# Minibinder designs against an NADH:ubiquinone oxidoreductase 30kDa subunit domain-containing protein

The starting design is a 65-residue, four-helix minibinder that sits mainly through helices 2 and 3 on its target, an NADH:ubiquinone oxidoreductase 30kDa subunit domain-containing protein.

Target sequence: MKLRLLGKVYKKQGKAVFVKVKKKDFMKVMEKIHRKTQGRISAITGYDNGKNIELIYTFLLEKYILNVKIEINRKNPFIQSISSLFPAAEIYERENFEMLGVRFEGNKNLKKILLDKASPKTPLRKGGKI

Starting design: MLSRREASELLQRLVSRESPAFRRLYERVKRTGSPRLFRYFVRLAAVKALEKGEIAEARRLAEEV

Co-folded model of the target and the binder:
Amino acid sequence: MKLRLLGKVYKKQGKAVFVKVKKKDFMKVMEKIHRKTQGRISAITGYDNGKNIELIYTFLLEKYILNVKIEINRKNPFIQSISSLFPAAEIYERENFEMLGVRFEGNKNLKKILLDKASPKTPLRKGGKI
Amino acid sequence: MLSRREASELLQRLVSRESPAFRRLYERVKRTGSPRLFRYFVRLAAVKALEKGEIAEARRLAEEV
Repeated sequence: MKLRLLGKVYKKQGKAVFVKVKKKDFMKVMEKIHRKTQGRISAITGYDNGKNIELIYTFLLEKYILNVKIEINRKNPFIQSISSLFPAAEIYERENFEMLGVRFEGNKNLKKILLDKASPKTPLRKGGKI
Repeated sequence: MLSRREASELLQRLVSRESPAFRRLYERVKRTGSPRLFRYFVRLAAVKALEKGEIAEARRLAEEV
């Protein structure tokens, strides 16, 4: 798979490759990756960098670990769900909804999985709640 | 494989960069030992370590997930 066709490769570290993908290209990239991974995904991790929310989608390929980074708006954080392509993504999307307030369009099960009622809402957001 | 102590130390570095709400959550994780929440933080720390080029630390974190 030609990584430069997915987006900007900005880091290679050991077996890990990091590619930044524009939000407008997101679903095309995920469809290409789906064909190579047979619908498997390893993780979705989120990080609020103060300007945007970064979402990093991690895929285990034969020879390397592909990390796809998308940056989304902090004020209205949403992105298309990939659970139709990667069933395990549903749980990872719920984690990031809970921790960062990101809405995943198409995921009908966006509810808490990590935090209890005593926990702060969206605790990984800089500045707290949305 | 990281020990629980080593994983806690790496999470502490992540916590020091985050909000008071995140710190309260981290302290709760320490008390309750939620495995899924712990794995979430370890994965986050590992990905950010790899992105920064901290390969030995990232390798240890990756063994926890």

Binder L25, L37, Y40 and F41 gather around target M99, while binder R36 and R43 form salt bridges with target E95. Further along helix 3, binder L44, V47, L50 and E51 lie against the target's strands, and binder K48 pairs with target E54. All structures and binding outcomes here come from computation, not experiment. Each variant edits the current lead, initially the starting design, and is compared with it.

1. Y26F/Y40F leaves predicted affinity about level, so the lead stands. Binder position 26 has no steady contact either way. F40 loses the hydrogen bond to target N96 but still packs against target E95, M99, L114 and L124, suggesting that the hydroxyl is dispensable.

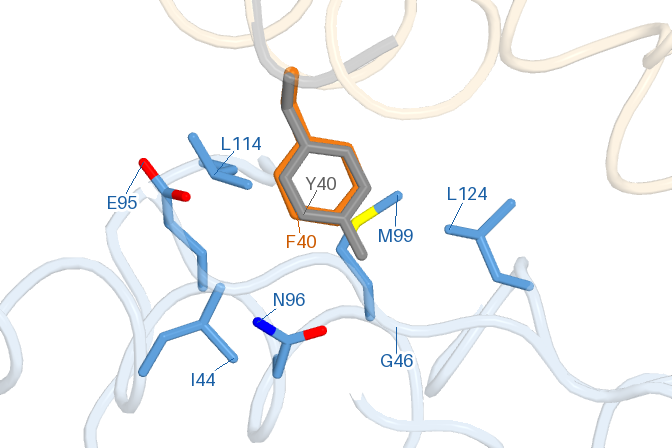
Y40F, with the old side chain gray and the new one orange, near target E95, N96 and M99 in blue. The close-ups each come from a single predicted structure, whose polar contacts are dashed; some don't hold up in repeat predictions, and the text doesn't count them.

2. E18Y/R36W/Y40R/V47L makes predicted binding far weaker. The variant cannot be placed reliably. It removes the charges that paired with target K126 and E95 and puts arginine where a ring met target M99; any of these could contribute.

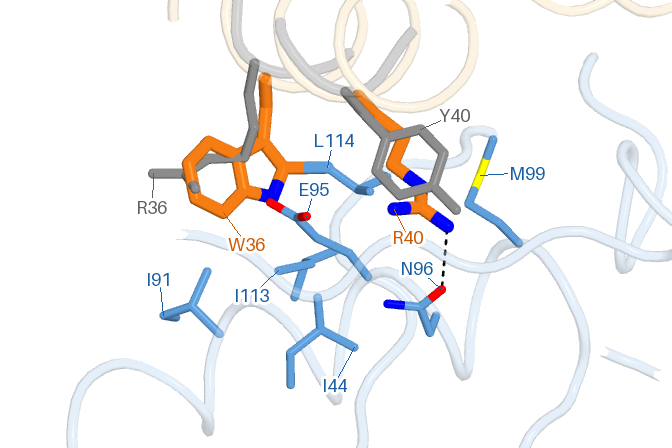
Y40R and R36W with target E95, M99, I113 and L114.

3. L50N/E51H underperforms in silico, and its position on the target is uncertain. In the lead, both original residues touch target F18, and binder E51 also hydrogen-bonds to target Y10 and pairs with target K69. Asparagine is less hydrophobic and histidine lacks the negative charge, so both plausibly suit this patch less.

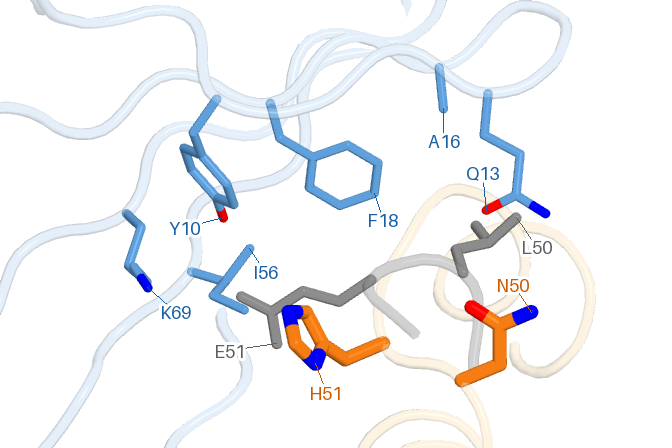
E51H and L50N with target Y10, F18 and K69.

4. With Y40L/K48E, predicted affinity falls steeply. No dependable pose emerges, but glutamate would face a like charge at target E54, the lysine's former partner. Losing the ring beside target M99 may also matter.

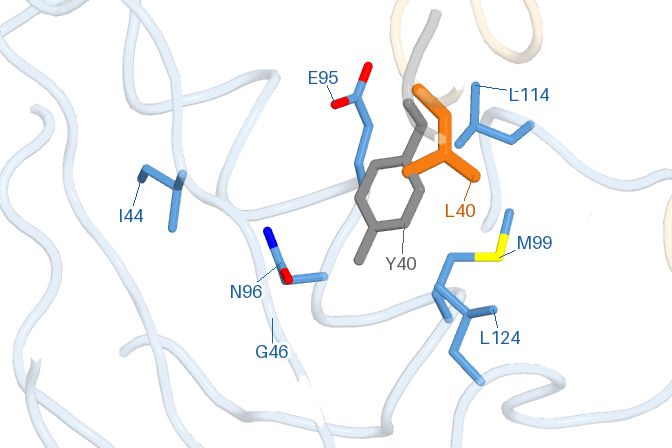
Y40L with target N96, M99 and L124.

5. A21P/R43M strengthens predicted binding and becomes the current lead. Binder position 21 trades packing against target P120 for a glancing contact with target P123. M43 gives up the salt bridge to target E95 and grazes target A43 and T45, while binder Y40 gains contact with that threonine. Proline may steady the start of helix 2, but the contacts offer no clear explanation.

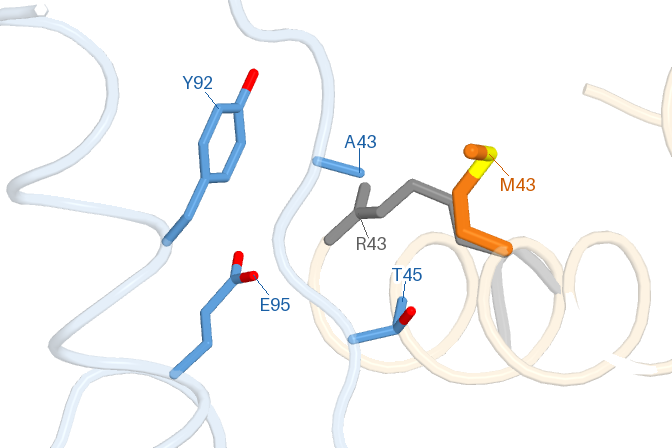
R43M with target A43, T45 and E95.

6. L37A/A56E raises predicted affinity, and both edits carry forward. Leucine packed against target M99 and L114, whereas alanine only brushes them and target L115. Binder position 56 makes no steady contact before or after. A smaller residue at 37 might let helix 3 settle better, though neither edit is isolated.

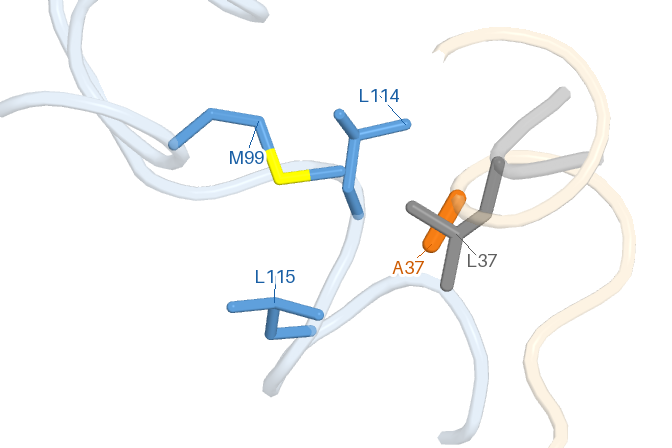
L37A with target M99, L114 and L115.

7. A7L/M43R outperforms the current lead in silico and replaces it. The restored arginine packs against target A43 and T45, as methionine does by this stage, and recovers the salt bridge to target E95. Binder R28 gains a hydrogen bond to the backbone of target M99. The charge pair is a plausible contributor, although L7, with no steady contact, could act through the fold.

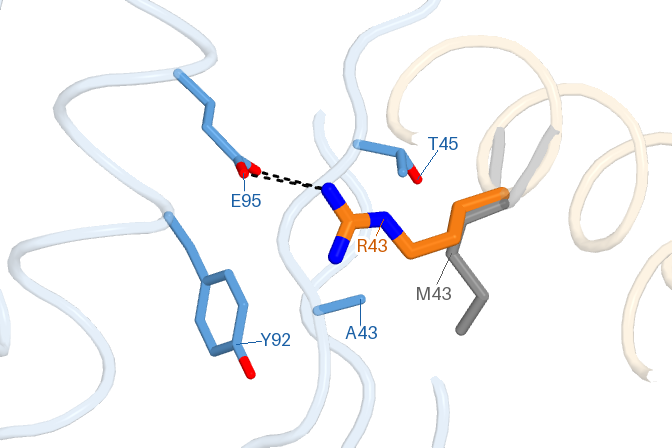
M43R with target A43, T45 and E95.

8. Predicted binding is much weaker with L44Y/E51Q, and the complex is poorly defined. Tyrosine may be too bulky where leucine fitted against target T45, G46 and Y47. Glutamine can still hydrogen-bond but cannot keep the salt bridge to target K69.

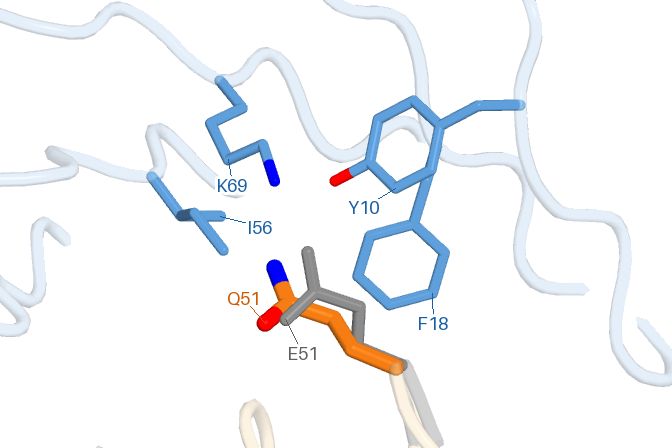
E51Q, overlaid on the earlier pose, with target Y10, F18 and K69.

9. Y40N/K48R leaves predicted binding essentially unchanged and is not kept. N40 retains only target M99, losing other packing and hydrogen bonds to target G46 and N96. R48 still lies against target Y47 but no longer pairs with target E54. The binder shifts, bringing its L25 onto target Y47 and L124, which may compensate.

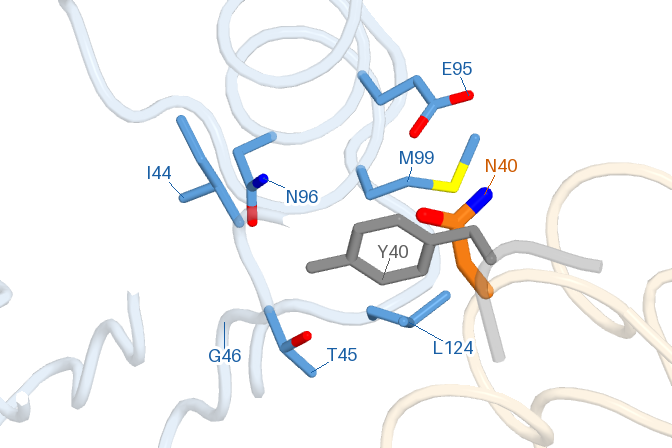
Y40N with target G46, N96 and M99.

10. F22D/E51K sharply lowers predicted affinity, leaving no trustworthy pose. Aspartate replaces a ring that rested against target Y47, and lysine would bring a like charge toward target K69. Either mismatch could explain the drop.

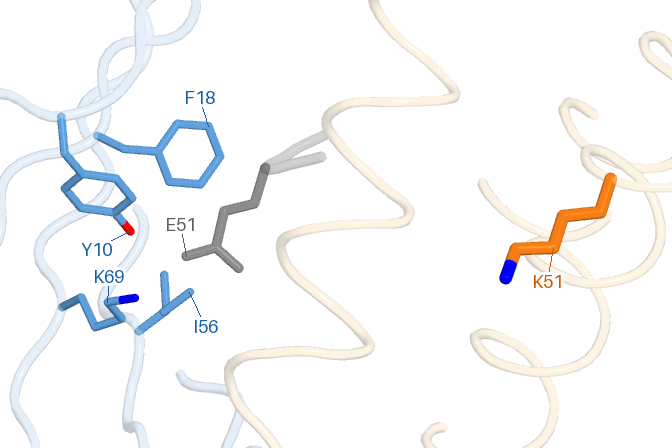
E51K, overlaid on the earlier pose, with target Y10 and K69.

11. S19W/G53N underperforms by a wide margin in silico. Binder S19 made hydrogen bonds with target Y47 and the backbone of target D48, whereas tryptophan finds no steady partner. Position 53 skims target K11 and Q13 either way. The binder moves and its E18 also loses target Y47, suggesting that the loop accommodates the large ring poorly.

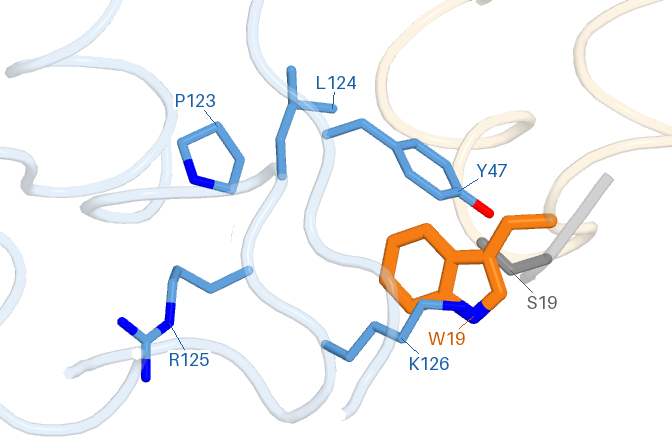
S19W, with the old binder overlaid on the new pose, near target Y47, P123 and L124.

12. R43L/E51Q greatly weakens predicted binding. The new contacts cannot be read reliably, but the edits remove the charges that paired with target E95 and K69, probably loosening helix 3 at two points.

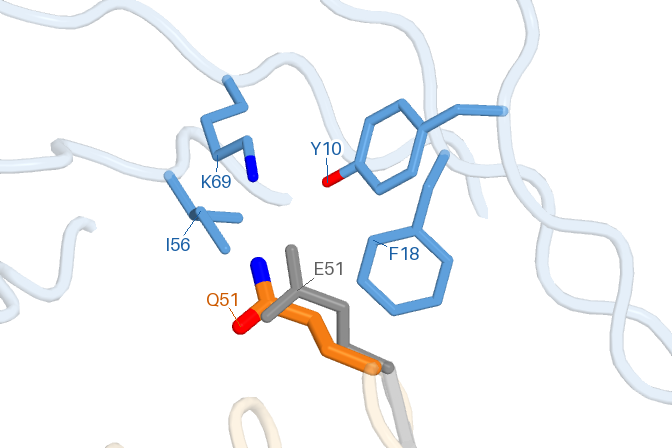
E51Q, overlaid on the earlier pose, with target Y10, I56 and K69.

13. With S16A/R24E/L25M/Y40F, predicted affinity rises, giving a new lead. Binder L25 only grazed target M99, but M25 packs against target Y47 and L124. F40 gives up tyrosine's hydrogen bonds and adds packing against target L100 and L124. R24E removes a positive charge near target R74, while position 16 still has no steady contact. The binder repositions, bringing its P21 against target Y47 and N49. Since Y40F brought no gain in variant 1, the benefit may depend on the other edits or the altered pose.

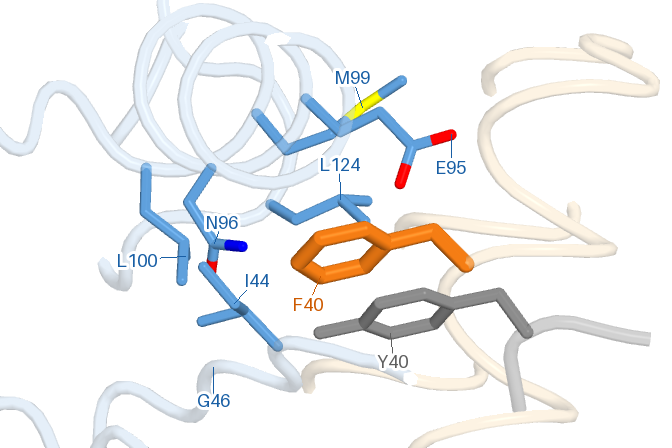
Y40F with target G46, M99, L100 and L124.

14. R36F/E51V brings a large fall in predicted affinity, with no reliable placement. Hydrophobic side chains replace the salt-bridge partners of target E98 and K69, and valine cannot hydrogen-bond to target Y10. Added hydrophobicity apparently does not make up for these losses.

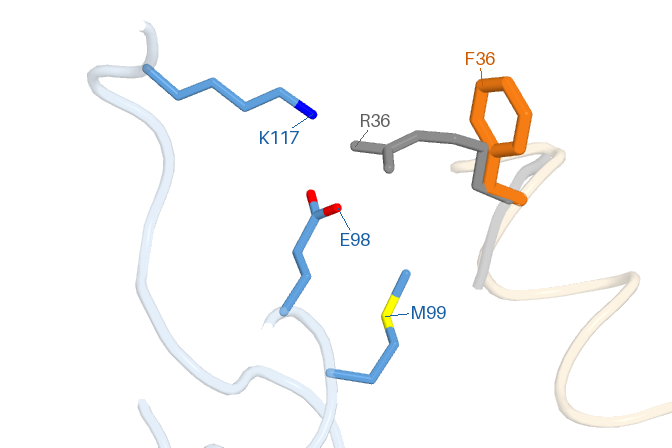
R36F, overlaid on the earlier pose, with target E98, M99 and K117.

15. S19D/F22M roughly matches the current lead in silico and is not carried forward. Aspartate loses serine's hydrogen bond to target Y47. Methionine preserves both the packing and the backbone hydrogen bond with that tyrosine, which may be why little changes.

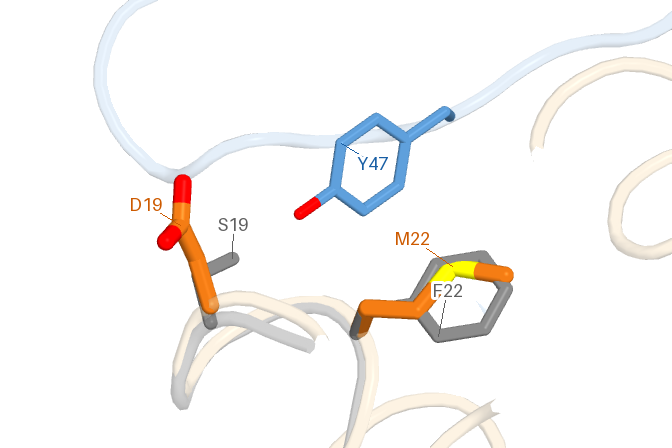
F22M and S19D with target Y47.

16. F22M/I55L gives far weaker predicted binding. M22 packs against target Y47 and D48 but loses the backbone hydrogen bond, while position 55 only brushes target Q13 either way. As the pose changes, binder P21 leaves target Y47 and N49, although binder E18 gains contact with the tyrosine. F22M was tolerated in variant 15, so the rearrangement may matter more than methionine itself.

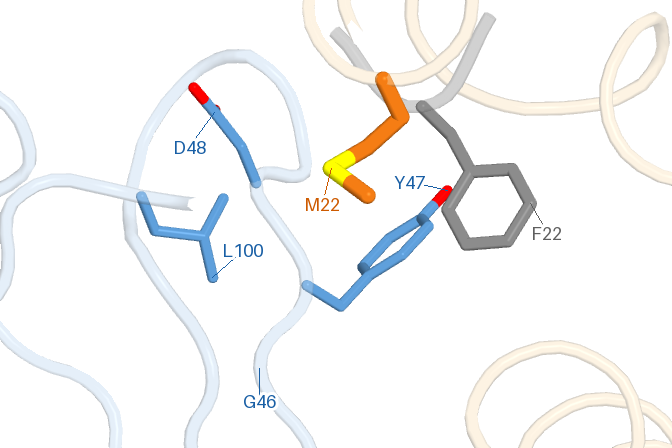
F22M, with the old binder overlaid on the new pose, near target Y47 and D48.

17. Predicted affinity falls with E18Q/F22M. Neither residue at binder position 18 holds a steady contact, and M22 again lacks the backbone hydrogen bond to target Y47. Binder R28 and R31 lose their hold on target I130, and binder E51 approaches the like charge of target E54. These scattered changes may add up.

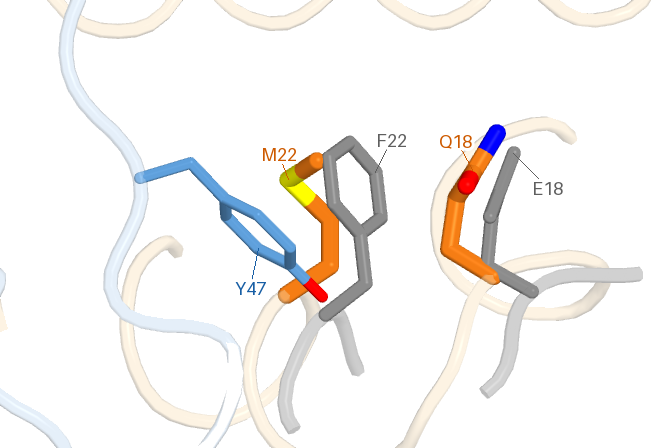
F22M and E18Q with target Y47.

18. P20E/K52N makes little difference to predicted binding, so the lead stays. Neither original residue had a steady contact. E20 forms a salt bridge with target K126 and N52 grazes target Q13, but such peripheral contacts may add little in competition with water.

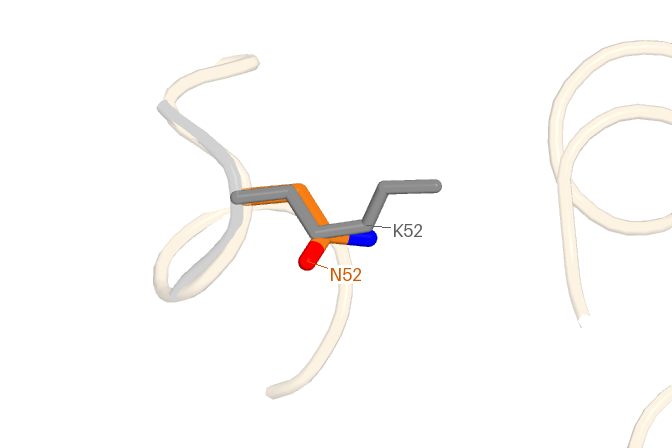
K52N, with no target residue close enough to be drawn.

The best design overall is variant 13, which carries A7L/S16A/A21P/R24E/L25M/L37A/Y40F/A56E relative to the start. Its predicted binding is far stronger than the starting design's, and its interface is modelled with confidence.

Final design: MLSRRELSELLQRLVARESPPFREMYERVKRTGSPRAFRFFVRLAAVKALEKGEIEEARRLAEEV

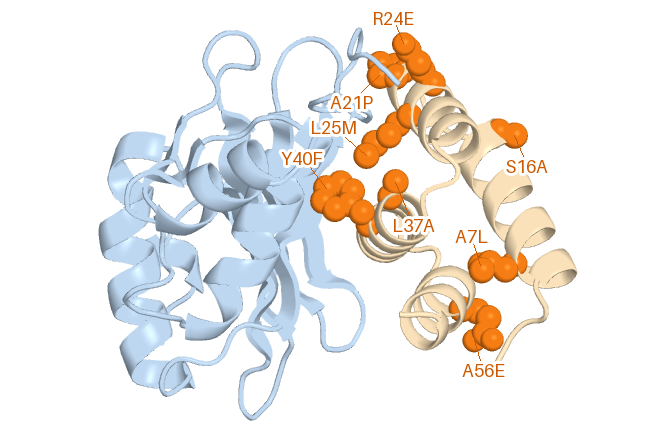
The final complex, with the target pale blue, the binder pale orange and side chains that differ from the start as orange spheres.

The predictions favor a helix 3 that combines hydrophobic packing with matched charges. Binder F40 sits among target G46, M99, L100 and L124, with a small A37 nearby, although asparagine at 40 is tolerated alongside K48R. Aliphatic residues at binder positions 44, 47 and 50 cover target Y47, I56 and F18. Binder R36, R43, K48 and E51 pair with target E98, E95, E54 and K69, respectively. Glutamate at 51 has the strongest case for keeping: every variant replacing it underperforms in silico, though always with another edit present.

Around helix 2, the predictions favor enclosing target Y47 with a small polar residue at binder position 19 and nonpolar P21, F22 and M25, while binder R28 and R31 reach the target's C-terminal loop. They argue against reversing the charge at 48 or 51, adding bulky rings at 19, 36 or 44, and replacing F22, with the caution that each of these lessons rests on combined edits.